The starting design is a nanobody of 122 residues, modelled against a bacterial nucleotidyltransferase.

Target sequence: MSSRSWKFRIEDIIEALDRIFHYVKDLNYDGWMKDQKTIDAVIRNLEIIGEAAANVPREIQNLYVDIPWYQMKGMRNILIHEYFGVDNDVLWNTIQKDLPVLKEKLQAVEL

Starting design: EVQLVESGGGLVQPGGSLRLSCAASGFTFSVYAMGWFRQAPGQEREFVAWINPEGGETYYSDSAKGRFTISRDNAKNTVYLQMNSLKPEDTGVYFCAKGGLLGLYPDSVDSWGQGTQVTVSS

Here is the predicted structure of the unmutated complex.
């Protein structure tokens, strides 16, 4: 297995997802909305996810069309460029609704 | 506060056309995917159409393909649904939907409008 393998980028995404799930596992919505330190840590990991996805070669993205490569990159662009347009409620909904589905799709990739 | 206000619904004969609009406020419109869902009485909301933040990629349900067109105007904070060749089974309340950060349809809806009624009957 190459150290520059695209498989490491997939592992980076999964690891970042697992960190996010760990950070919020004991929080409810009200606890989340008051926990700016955890919010900041989650945002950093969402950016890592988008950056790692952008570094997966296009030919690999085309093999795994069910994985939302463009959307992960787009998420990073939102967080970097439109920071004040991202509501902490939207972040919470992303964590609860979208990230588990994303992880399942990534786990289907044979590493 | 996120607000999504739909308009353009009404009564139309089979084969007719309607154009729905959704005026958005309370968030940075241009960075979120947007979509349309519909709900007939006694049914669950169903996906109709979805558009990415830039407007260059669109997705449609099988029933909408070829007849409906989603578009957006980021300068006016508005998303549209052009509905052509309308059929009685298109009858329902049409809801504007705001996507989440990933914009995954149909599971990434963060916010809904109040809906606009579309009735297709002779």
């Amino acid at each position: 297995m190459s150290s520059r393998s695209w498989k490491f980028r997939i592992e980076d995404i999964i690891e970042a997802l697992d960190r996010i799930f760990h950070y919020v596992k004991d929080l409810n919505y009200d606890g989340w909305m008051k926990d700016q330190k955890t919010i900041d840590a989650v945002i950093r990991n969402l950016e890592i996810i988008g950056e790692a996805a952008a570094n997966v070669p296009r030919e690999i993205q085309n093999l795994y069309v069910d994985i939302p490569w463009y959307q992960m990159k787009g998420m990073r662009n939102i967080l970097i460029h439109e920071y004040f347009g991202v509501d902490n409620d939207v972040l919470w909904n992303t964590i609860q609704k979208d990230l588990p589905v994303l992880k399942e799709k990534l786990q289907a990739v044979e590493l | 506060e996120v607000q999504l206000v739909e308009s353009g619904g009404g009564l139309v004969q089979p084969g007719g056309s309607l154009r729905l609009s959704c005026a958005a406020s309370g968030f940075t419109f241009s960075v979120y995917a947007m979509g349309w869902f519909r709900q007939a009485p006694g049914q669950e909301r169903e996906f109709v159409a979805w558009i990415n933040p830039e407007g260059g990629e669109t997705y449609y349900s099988d029933s909408a393909k070829g007849r409906f067109t989603i578009s957006r105007d980021n300068a006016k904070n508005t998303v549209y649904l052009q509905m052509n060749s309308l059929k009685p089974e298109d009858t329902g309340v049409y809801f504007c939907a705001k996507g989440g950060l990933l914009g995954l349809y149909p599971d990434s809806v963060d916010s809904w409008g109040q809906g606009t009624q579309v009735t297709v009957s002779s």

Every structure and binding outcome here is computed, and none is measured. Residues are numbered sequentially along each chain, without an antibody numbering scheme.

The binder sits on a largely helical surface, mainly through CDR3. Its Leu101 lies against target Met75, Ile78, Leu79, Val86, Leu91 and Thr94, and its Leu102 against target Gln71, Met72, Met75 and Asp98. Further along the loop, Leu104 meets target Pro68 and Asp98, and Asp110 meets target Val90. In CDR1, Val31 rests on target Ile78, while Glu54 in CDR2 hydrogen-bonds to target Tyr70. All mutations below are in the binder.

## Step 1: Asp107→Arg

Incorporating Asp107→Arg is predicted to leave affinity about the same. In CDR3, the aspartate only grazes target Lys97 and Asp98, and the arginine grazes Lys97 alone. The position seems too peripheral in this pose for a charge reversal to matter, and the starting design stays.

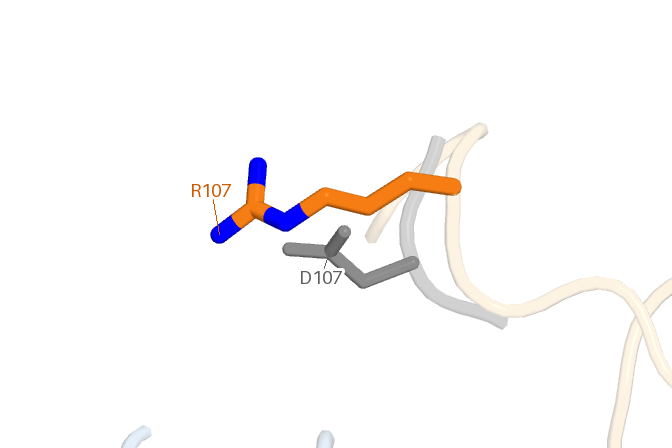
Asp107→Arg with the old binder laid onto the new pose, the old side chain gray and the new one orange; target residues, blue in close-ups, are too distant to be drawn here. These views use one predicted model apiece and draw its polar contacts as dashes; the text follows the consensus of the predictions, so the two can differ.

## Step 2: Tyr105→Asp

With Tyr105→Asp, the modelled binder appears to bind about as tightly as before. Neither the ring nor the carboxylate keeps a stable contact with the target from this CDR3 position, so there is little to gain or lose. The mutation is not kept.

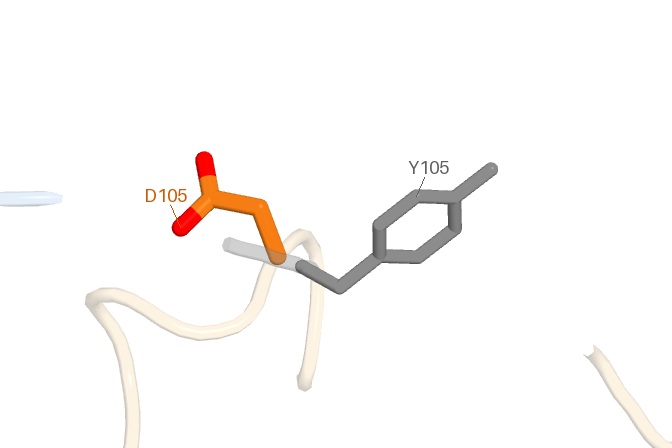
Tyr105→Asp, with no target residue near enough to be drawn.

## Step 3: Ser108→Glu

Mutation Ser108→Glu | predicted affinity flag: DOWN. The CDR3 serine sits just within reach of target Asp98, and the variant cannot be placed with confidence. A longer, acidic side chain plausibly repels that aspartate. Serine stays.

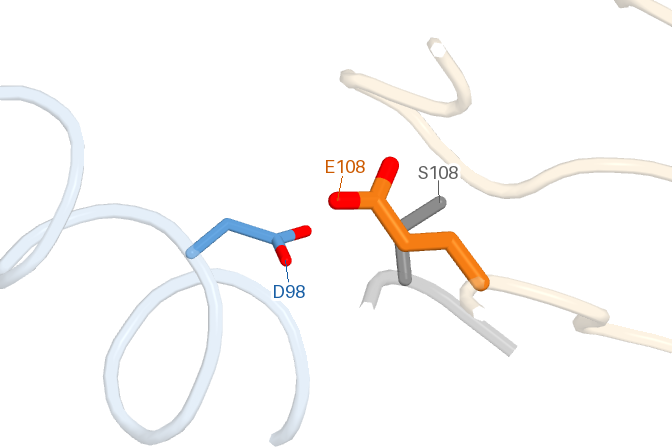
Ser108→Glu beside target Asp98.

## Step 4: Leu101→Phe

Incorporating Leu101→Phe is expected to reduce affinity. The leucine occupies a hydrophobic patch that includes target Met75, Ile78, Leu79 and Leu91, and no reliable pose emerges once it is replaced. Phenylalanine is also hydrophobic, so its larger, flat ring may simply be a poor fit. The mutation is dropped.

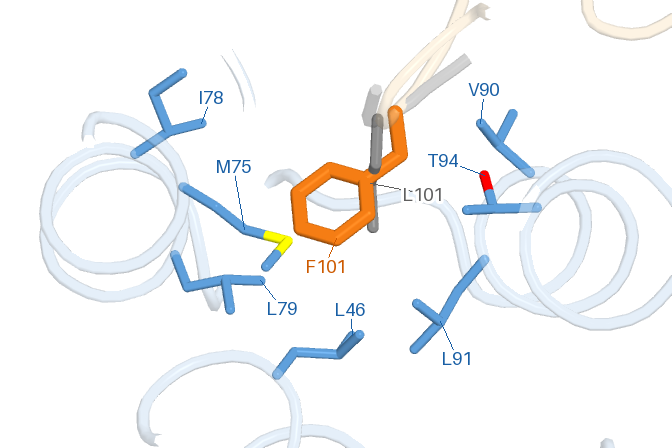
Leu101→Phe among target Leu46, Met75, Ile78, Leu79, Val90, Leu91 and Thr94.

## Step 5: Tyr59→Leu

With Tyr59→Leu, predicted binding is about as tight as before. The CDR2 tyrosine brushes target Gln71, while leucine makes no lasting contact. Such a light touch apparently contributes little, and the best design so far is unchanged.

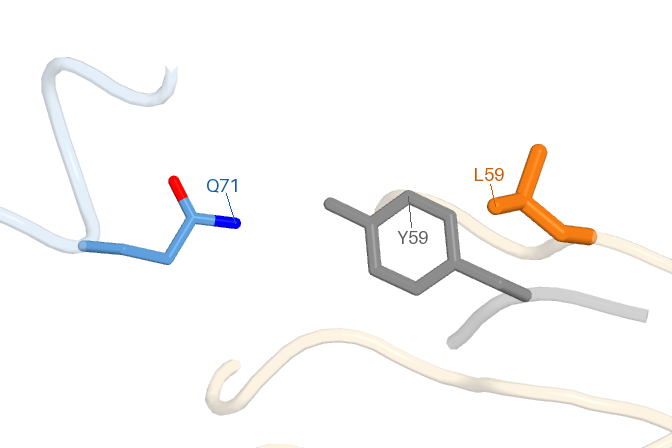
Tyr59→Leu near target Gln71.

## Step 6: Leu102→Gly

Mutation Leu102→Gly | predicted affinity flag: sharply DOWN. Glycine removes the side chain that lies against target Gln71, Met72, Met75 and Asp98, and the binder's placement becomes uncertain. Lost packing against the methionines is the likely cost, perhaps compounded by a floppier CDR3. Leucine stays.

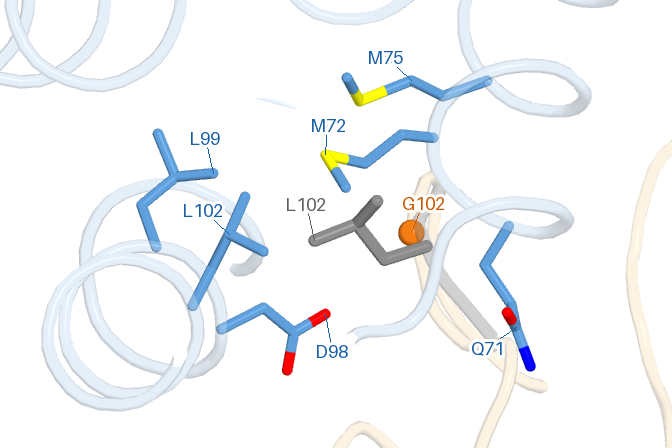
Leu102→Gly laid onto the earlier design's pose, with target Gln71, Met72, Met75 and Asp98.

## Step 7: Leu101→Val

Incorporating Leu101→Val is predicted to reduce affinity, and it is not kept. The variant has no dependable pose. Valine is shorter and branches closer to the backbone, so it probably cannot span the patch from target Met75 to Leu91. Together with step 4, this suggests that shape matters as well as hydrophobicity.

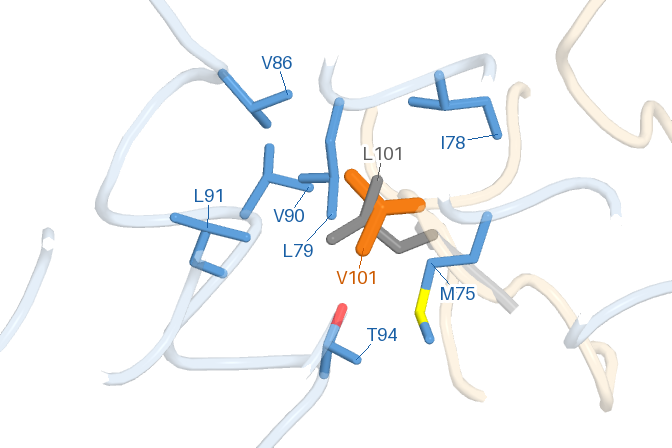
Leu101→Val among target Met75, Ile78, Leu79, Val86, Val90, Leu91 and Thr94.

## Step 8: Asn52→Glu

With Asn52→Glu, the binder appears in the model to hold on just as tightly. The CDR2 asparagine hardly reaches target Tyr70, whereas glutamate lies against it and hydrogen-bonds to target Gln71. Meanwhile, binder Leu101 loses target Val86. The gains and the loss may cancel, and the mutation is set aside.

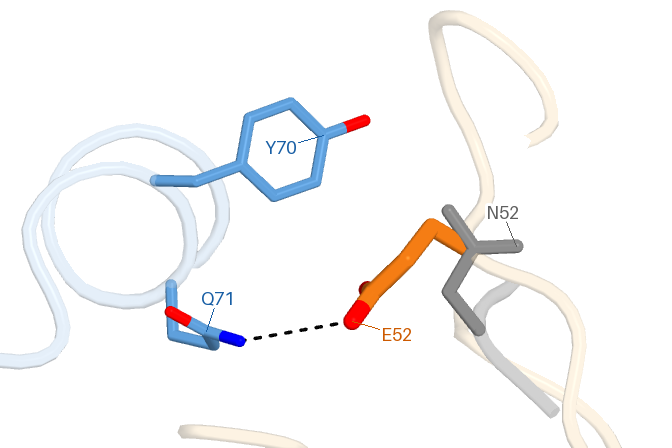
Asn52→Glu with target Tyr70 and Gln71.

## Step 9: CDR1 and CDR3

Mutations Tyr32→Asp + Lys98→Trp + Leu101→Asn + Asp110→Thr | predicted affinity flag: sharply DOWN. Beforehand, binder Tyr32 skims target Val86, binder Lys98 has no stable partner, and binder Asp110 rests on target Val90. Afterwards, no pose is trustworthy. Putting polar asparagine into the hydrophobic site of Leu101 is a reasonable suspect, but the four effects cannot be separated. None is kept.

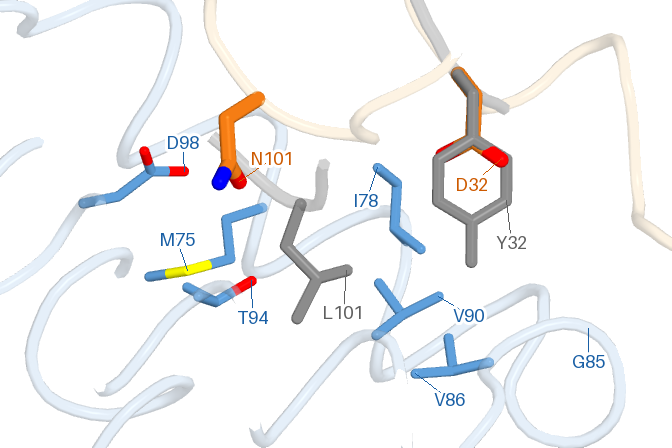
Leu101→Asn + Tyr32→Asp laid onto the earlier design's pose, with target Met75, Ile78, Val86, Val90 and Thr94.

## Step 10: Leu102→Lys

Incorporating Leu102→Lys is expected to reduce affinity greatly. The leucine's packing against target Met72 and Met75 gives way to an unresolved pose. Although target Asp98 is nearby, it probably cannot repay the cost of placing a charge against the methionines. The mutation is dropped.

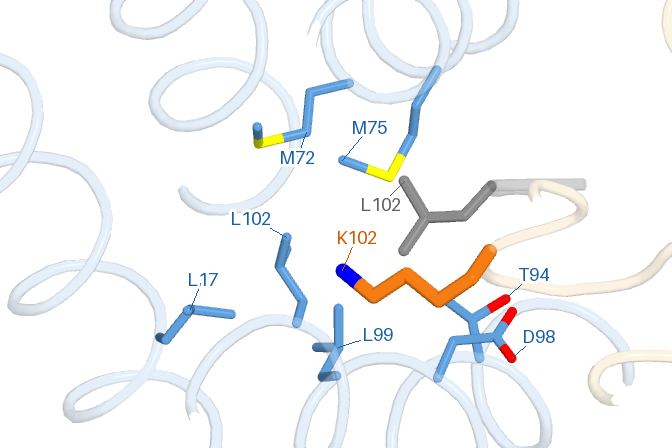
Leu102→Lys laid onto the earlier design's pose, with target Met72, Met75, Asp98 and Leu99.

## Step 11: Leu101→Asp

With Leu101→Asp, the binder is predicted to bind far less tightly. No convincing pose remains. A carboxylate would have to shed water to sit where leucine meets target Met75, Ile78 and Leu91, which may explain why it fares worse than valine or phenylalanine. The starting design remains the best so far.

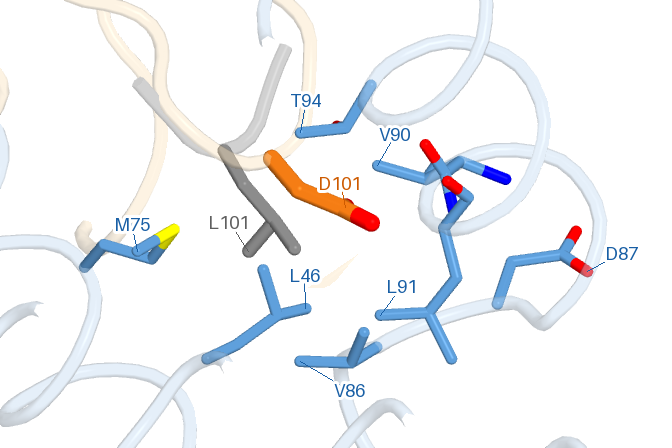
Leu101→Asp laid onto the earlier design's pose, with target Met75, Val86, Asp87, Val90 and Leu91.

## Step 12: CDR2 and CDR3

Mutations Asn52→Leu + Glu54→Asn + Gly103→Ser + Tyr105→Asp | predicted affinity flag: sharply UP. The pose shifts. In CDR2, Leu52 trades a faint touch on target Tyr70 for hydrophobic packing against target Ile78, and Asn54 gives up the hydrogen bond to Tyr70.

Two previously unengaged CDR3 positions join the interface. Ser103 hydrogen-bonds to target Asp98 through both backbone and side chain, while Asp105 lies against target Val101 and Lys105 and forms a salt bridge with the lysine. Elsewhere, binder Val31 moves from target Ile78 to Asp87, binder Tyr32 gains target Asp89 and Asn93, and binder Leu104 leaves target Pro68 and Asp98.

Tyr105→Asp alone was neutral in step 2, so its salt bridge seems to depend on the accompanying changes. No single mutation can take the credit, and all four carry forward as the best design so far.

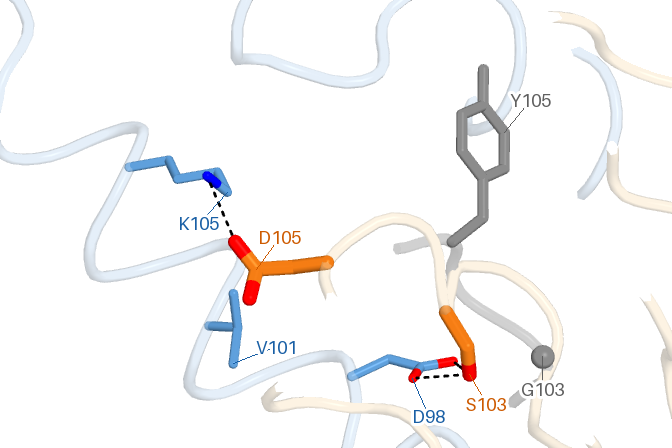
Tyr105→Asp + Gly103→Ser with target Asp98, Val101 and Lys105, the old binder laid onto the new pose.

## Step 13: Ser108→Glu

Incorporating Ser108→Glu into this new design is predicted to reduce affinity greatly. Serine now touches target Asp98 and Val101 and hydrogen-bonds to the aspartate. Glutamate keeps the packing but replaces that bond with a negative charge close to Asp98, and binder Asp105 loses its packing against target Val101 and Lys105. Repulsion would account for both this result and step 3. Serine stays.

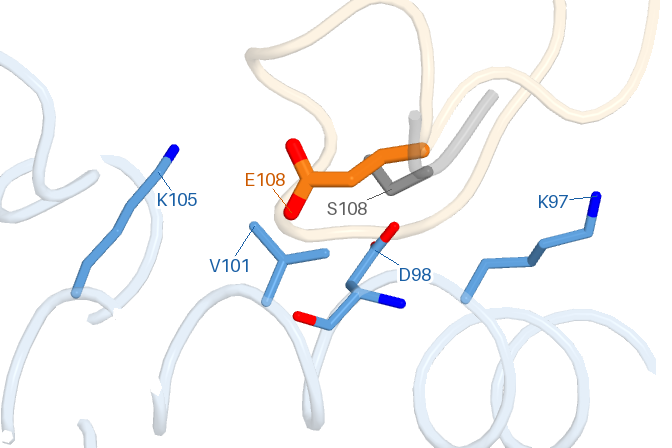
Ser108→Glu with target Lys97, Asp98, Val101 and Lys105.

## Step 14: Asp107→Arg

With Asp107→Arg, the modelled binder appears to bind more tightly. Where aspartate scarcely reaches target Val101, arginine lies against it and forms a salt bridge with target Glu104. Binder Asn54 also gains contact with target Ile78. These gains seem to outweigh the arginine's closeness to positively charged target Lys105 and the loss of the hydrogen bond from binder Ser108 to target Asp98.

The same mutation was neutral in step 1, so the shifted pose has probably brought a partner within reach. Arg107 joins the best design so far.

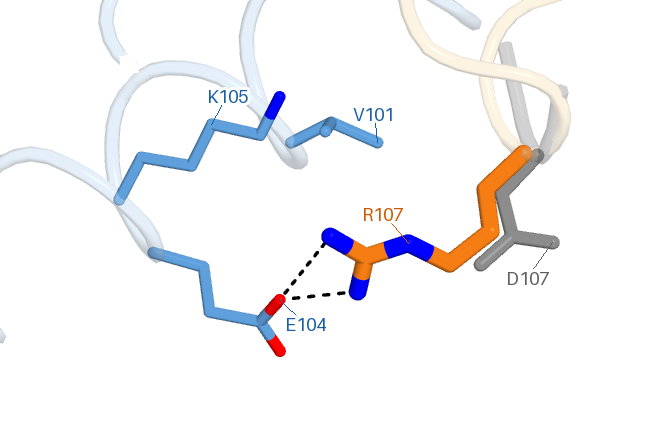
Asp107→Arg with target Val101, Glu104 and Lys105.

## Step 15: Tyr32→His

Mutation Tyr32→His | predicted affinity flag: DOWN. Tyrosine spreads across target Asp89, Val90 and Asn93, while the smaller histidine offers only a hydrogen bond to Asp89. Binder Gly100 also loses its backbone hydrogen bond to target Asn93, and binder Asn54 leaves target Ile78. Broad packing seems worth more here than the new polar contact, and tyrosine stays.

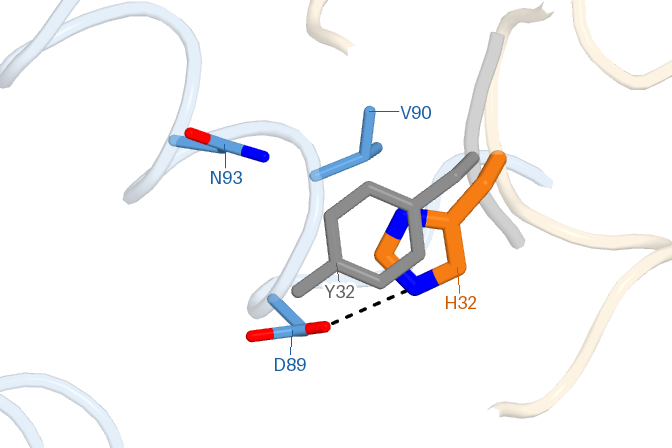
Tyr32→His with target Asp89, Val90 and Asn93.

## Step 16: Leu102→Arg

Incorporating Leu102→Arg is expected to reduce affinity steeply. The leucine still nestles against target Gln71, Met72 and Met75, with its backbone hydrogen-bonded to target Asp98. The arginine variant cannot be reliably positioned. As with lysine, a long, charged side chain appears ill suited to this largely nonpolar site, and it is dropped.

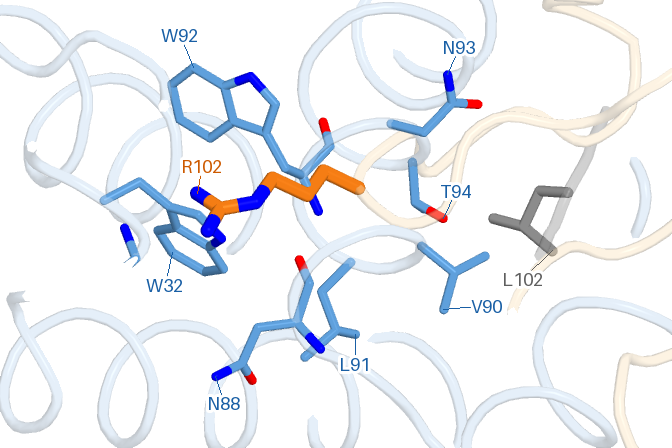
Leu102→Arg laid onto the earlier design's pose, with target residues including Trp32, Met33, Val90, Leu91 and Trp92.

## Step 17: Ser108→Gln

With Ser108→Gln, computed binding is about as tight as before. Glutamine keeps serine's contact with target Asp98, adds target Lys97 and Val101, and hydrogen-bonds to the Asp98 backbone, while binder Asn54 loses target Ile78. The extra contacts bring no net gain, and the mutation is not kept. Since glutamine is close to glutamate in size, its tolerance points to charge as the problem in steps 3 and 13.

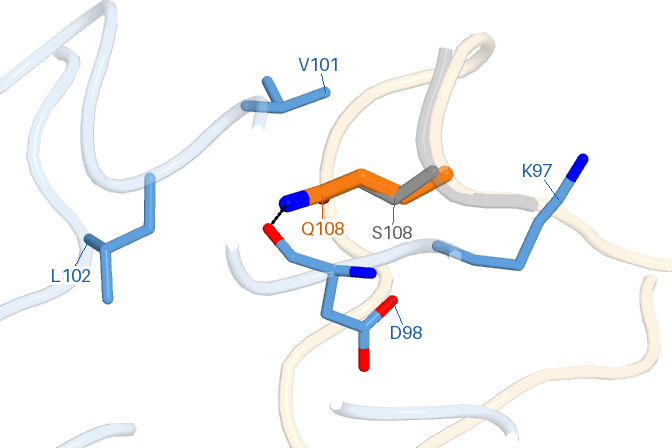
Ser108→Gln with target Lys97, Asp98, Val101 and Leu102.

## Step 18: positions 32, 52, 102 and 108

Mutations Tyr32→Asn + Leu52→Phe + Leu102→Ile + Ser108→Asn | predicted affinity flag: sharply DOWN. Binder Asn32 retains only target Val90. Binder Ile102 holds target Asp98 but loses Gln71, Met72 and Met75. The binder's Phe52 extends from target Ile78 to Gly74 and Met75, and its Asn108 stays against target Asp98.

Binder Glu57, Tyr59 and Leu104 gain contacts, but binder Asn54 leaves target Ile78, and the backbone hydrogen bonds from binder Gly100 and Ser103 disappear. Weaker anchoring by CDR1 and CDR3 is a plausible cause, though no mutation is isolated. The set is discarded.

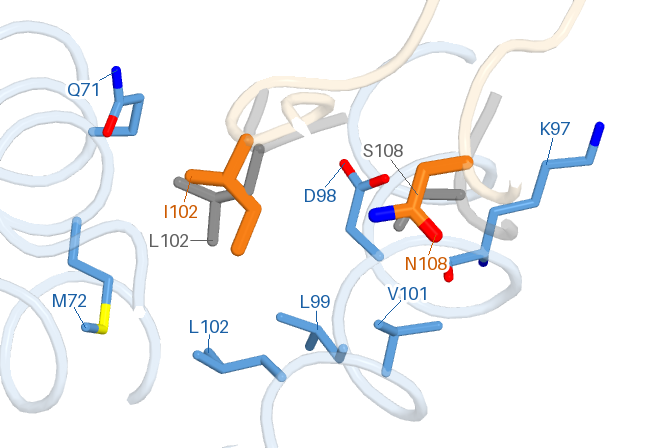
Leu102→Ile + Ser108→Asn with target Gln71, Met72, Lys97, Asp98 and Val101.

## Step 19: positions 31, 52, 57 and 107

Incorporating Val31→Asn + Leu52→Asn + Glu57→Ser + Arg107→Gly is predicted to reduce affinity greatly. The asparagines at 31 and 52 still meet target Asp87 and Ile78 respectively, and position 57 swaps a glancing contact with target Asn77 for one with Gly74. Binder Gly107 loses both target Val101 and the salt bridge to Glu104.

Elsewhere, binder Tyr32 exchanges packing for a hydrogen bond at target Asp89, binder Gly100 loses its bond to target Asn93, and binder Asp105 stops packing against target Lys105. Losing the arginine and putting a polar group against Ile78 may both contribute, but their shares are unknown. None is kept.

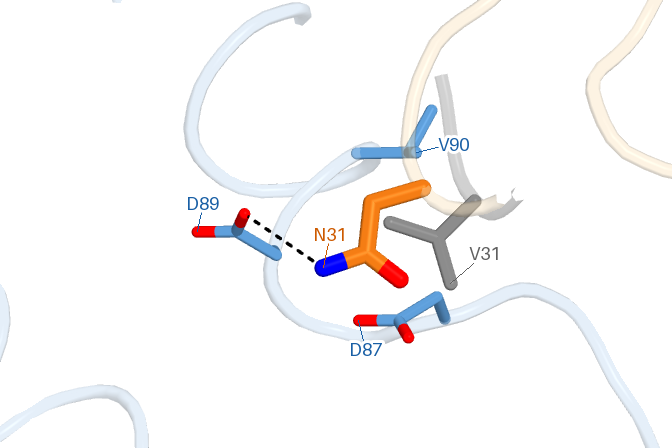
Val31→Asn with target Asp87, Asp89 and Val90.

## The final design

The best design overall comes from step 14 and carries Asn52→Leu + Glu54→Asn + Gly103→Ser + Tyr105→Asp + Asp107→Arg. It is predicted to bind far better than the start, with a confidently modelled interface.

Final sequence: EVQLVESGGGLVQPGGSLRLSCAASGFTFSVYAMGWFRQAPGQEREFVAWILPNGGETYYSDSAKGRFTISRDNAKNTVYLQMNSLKPEDTGVYFCAKGGLLSLDPRSVDSWGQGTQVTVSS

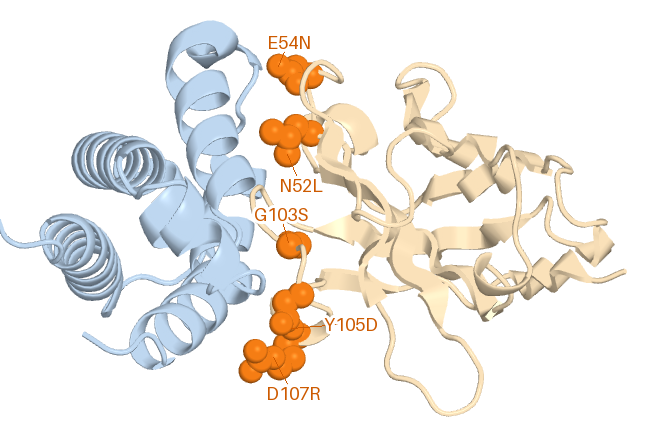
The whole final complex, with the target pale blue, the binder pale orange and the side chains that differ from the start as orange spheres.

## What this target wants

The predictions favor a pair of CDR3 leucines at the centre: Leu101 against target Met75 and Val90, and Leu102 against target Gln71, Met72 and Met75. Every single replacement tried, whether smaller, larger or charged, lowers predicted affinity, although position 101 was varied only in the starting design. Around this core, the backbone of binder residues 100 to 103 hydrogen-bonds to target Asn93, Thr94 and Asp98, and the Ser103 hydroxyl adds a bond to Asp98.

At the edge, the favored design matches charges, pairing binder Asp105 with target Lys105 and binder Arg107 with target Glu104. Both pairs appear only after the pose shifts, so a neutral mutation can deserve a second try in a new pose. On the flanks, the models prefer a broad tyrosine ring at binder position 32, over target Asp89, Val90 and Asn93. A leucine at binder position 52 suits target Ile78 chemically, though its own contribution is never isolated.

The predictions argue against charge at binder positions 101 and 102, against trading the packing of Tyr32 for a lone hydrogen bond, and against an acid at binder position 108, where neutral serine or glutamine sits better beside target Asp98.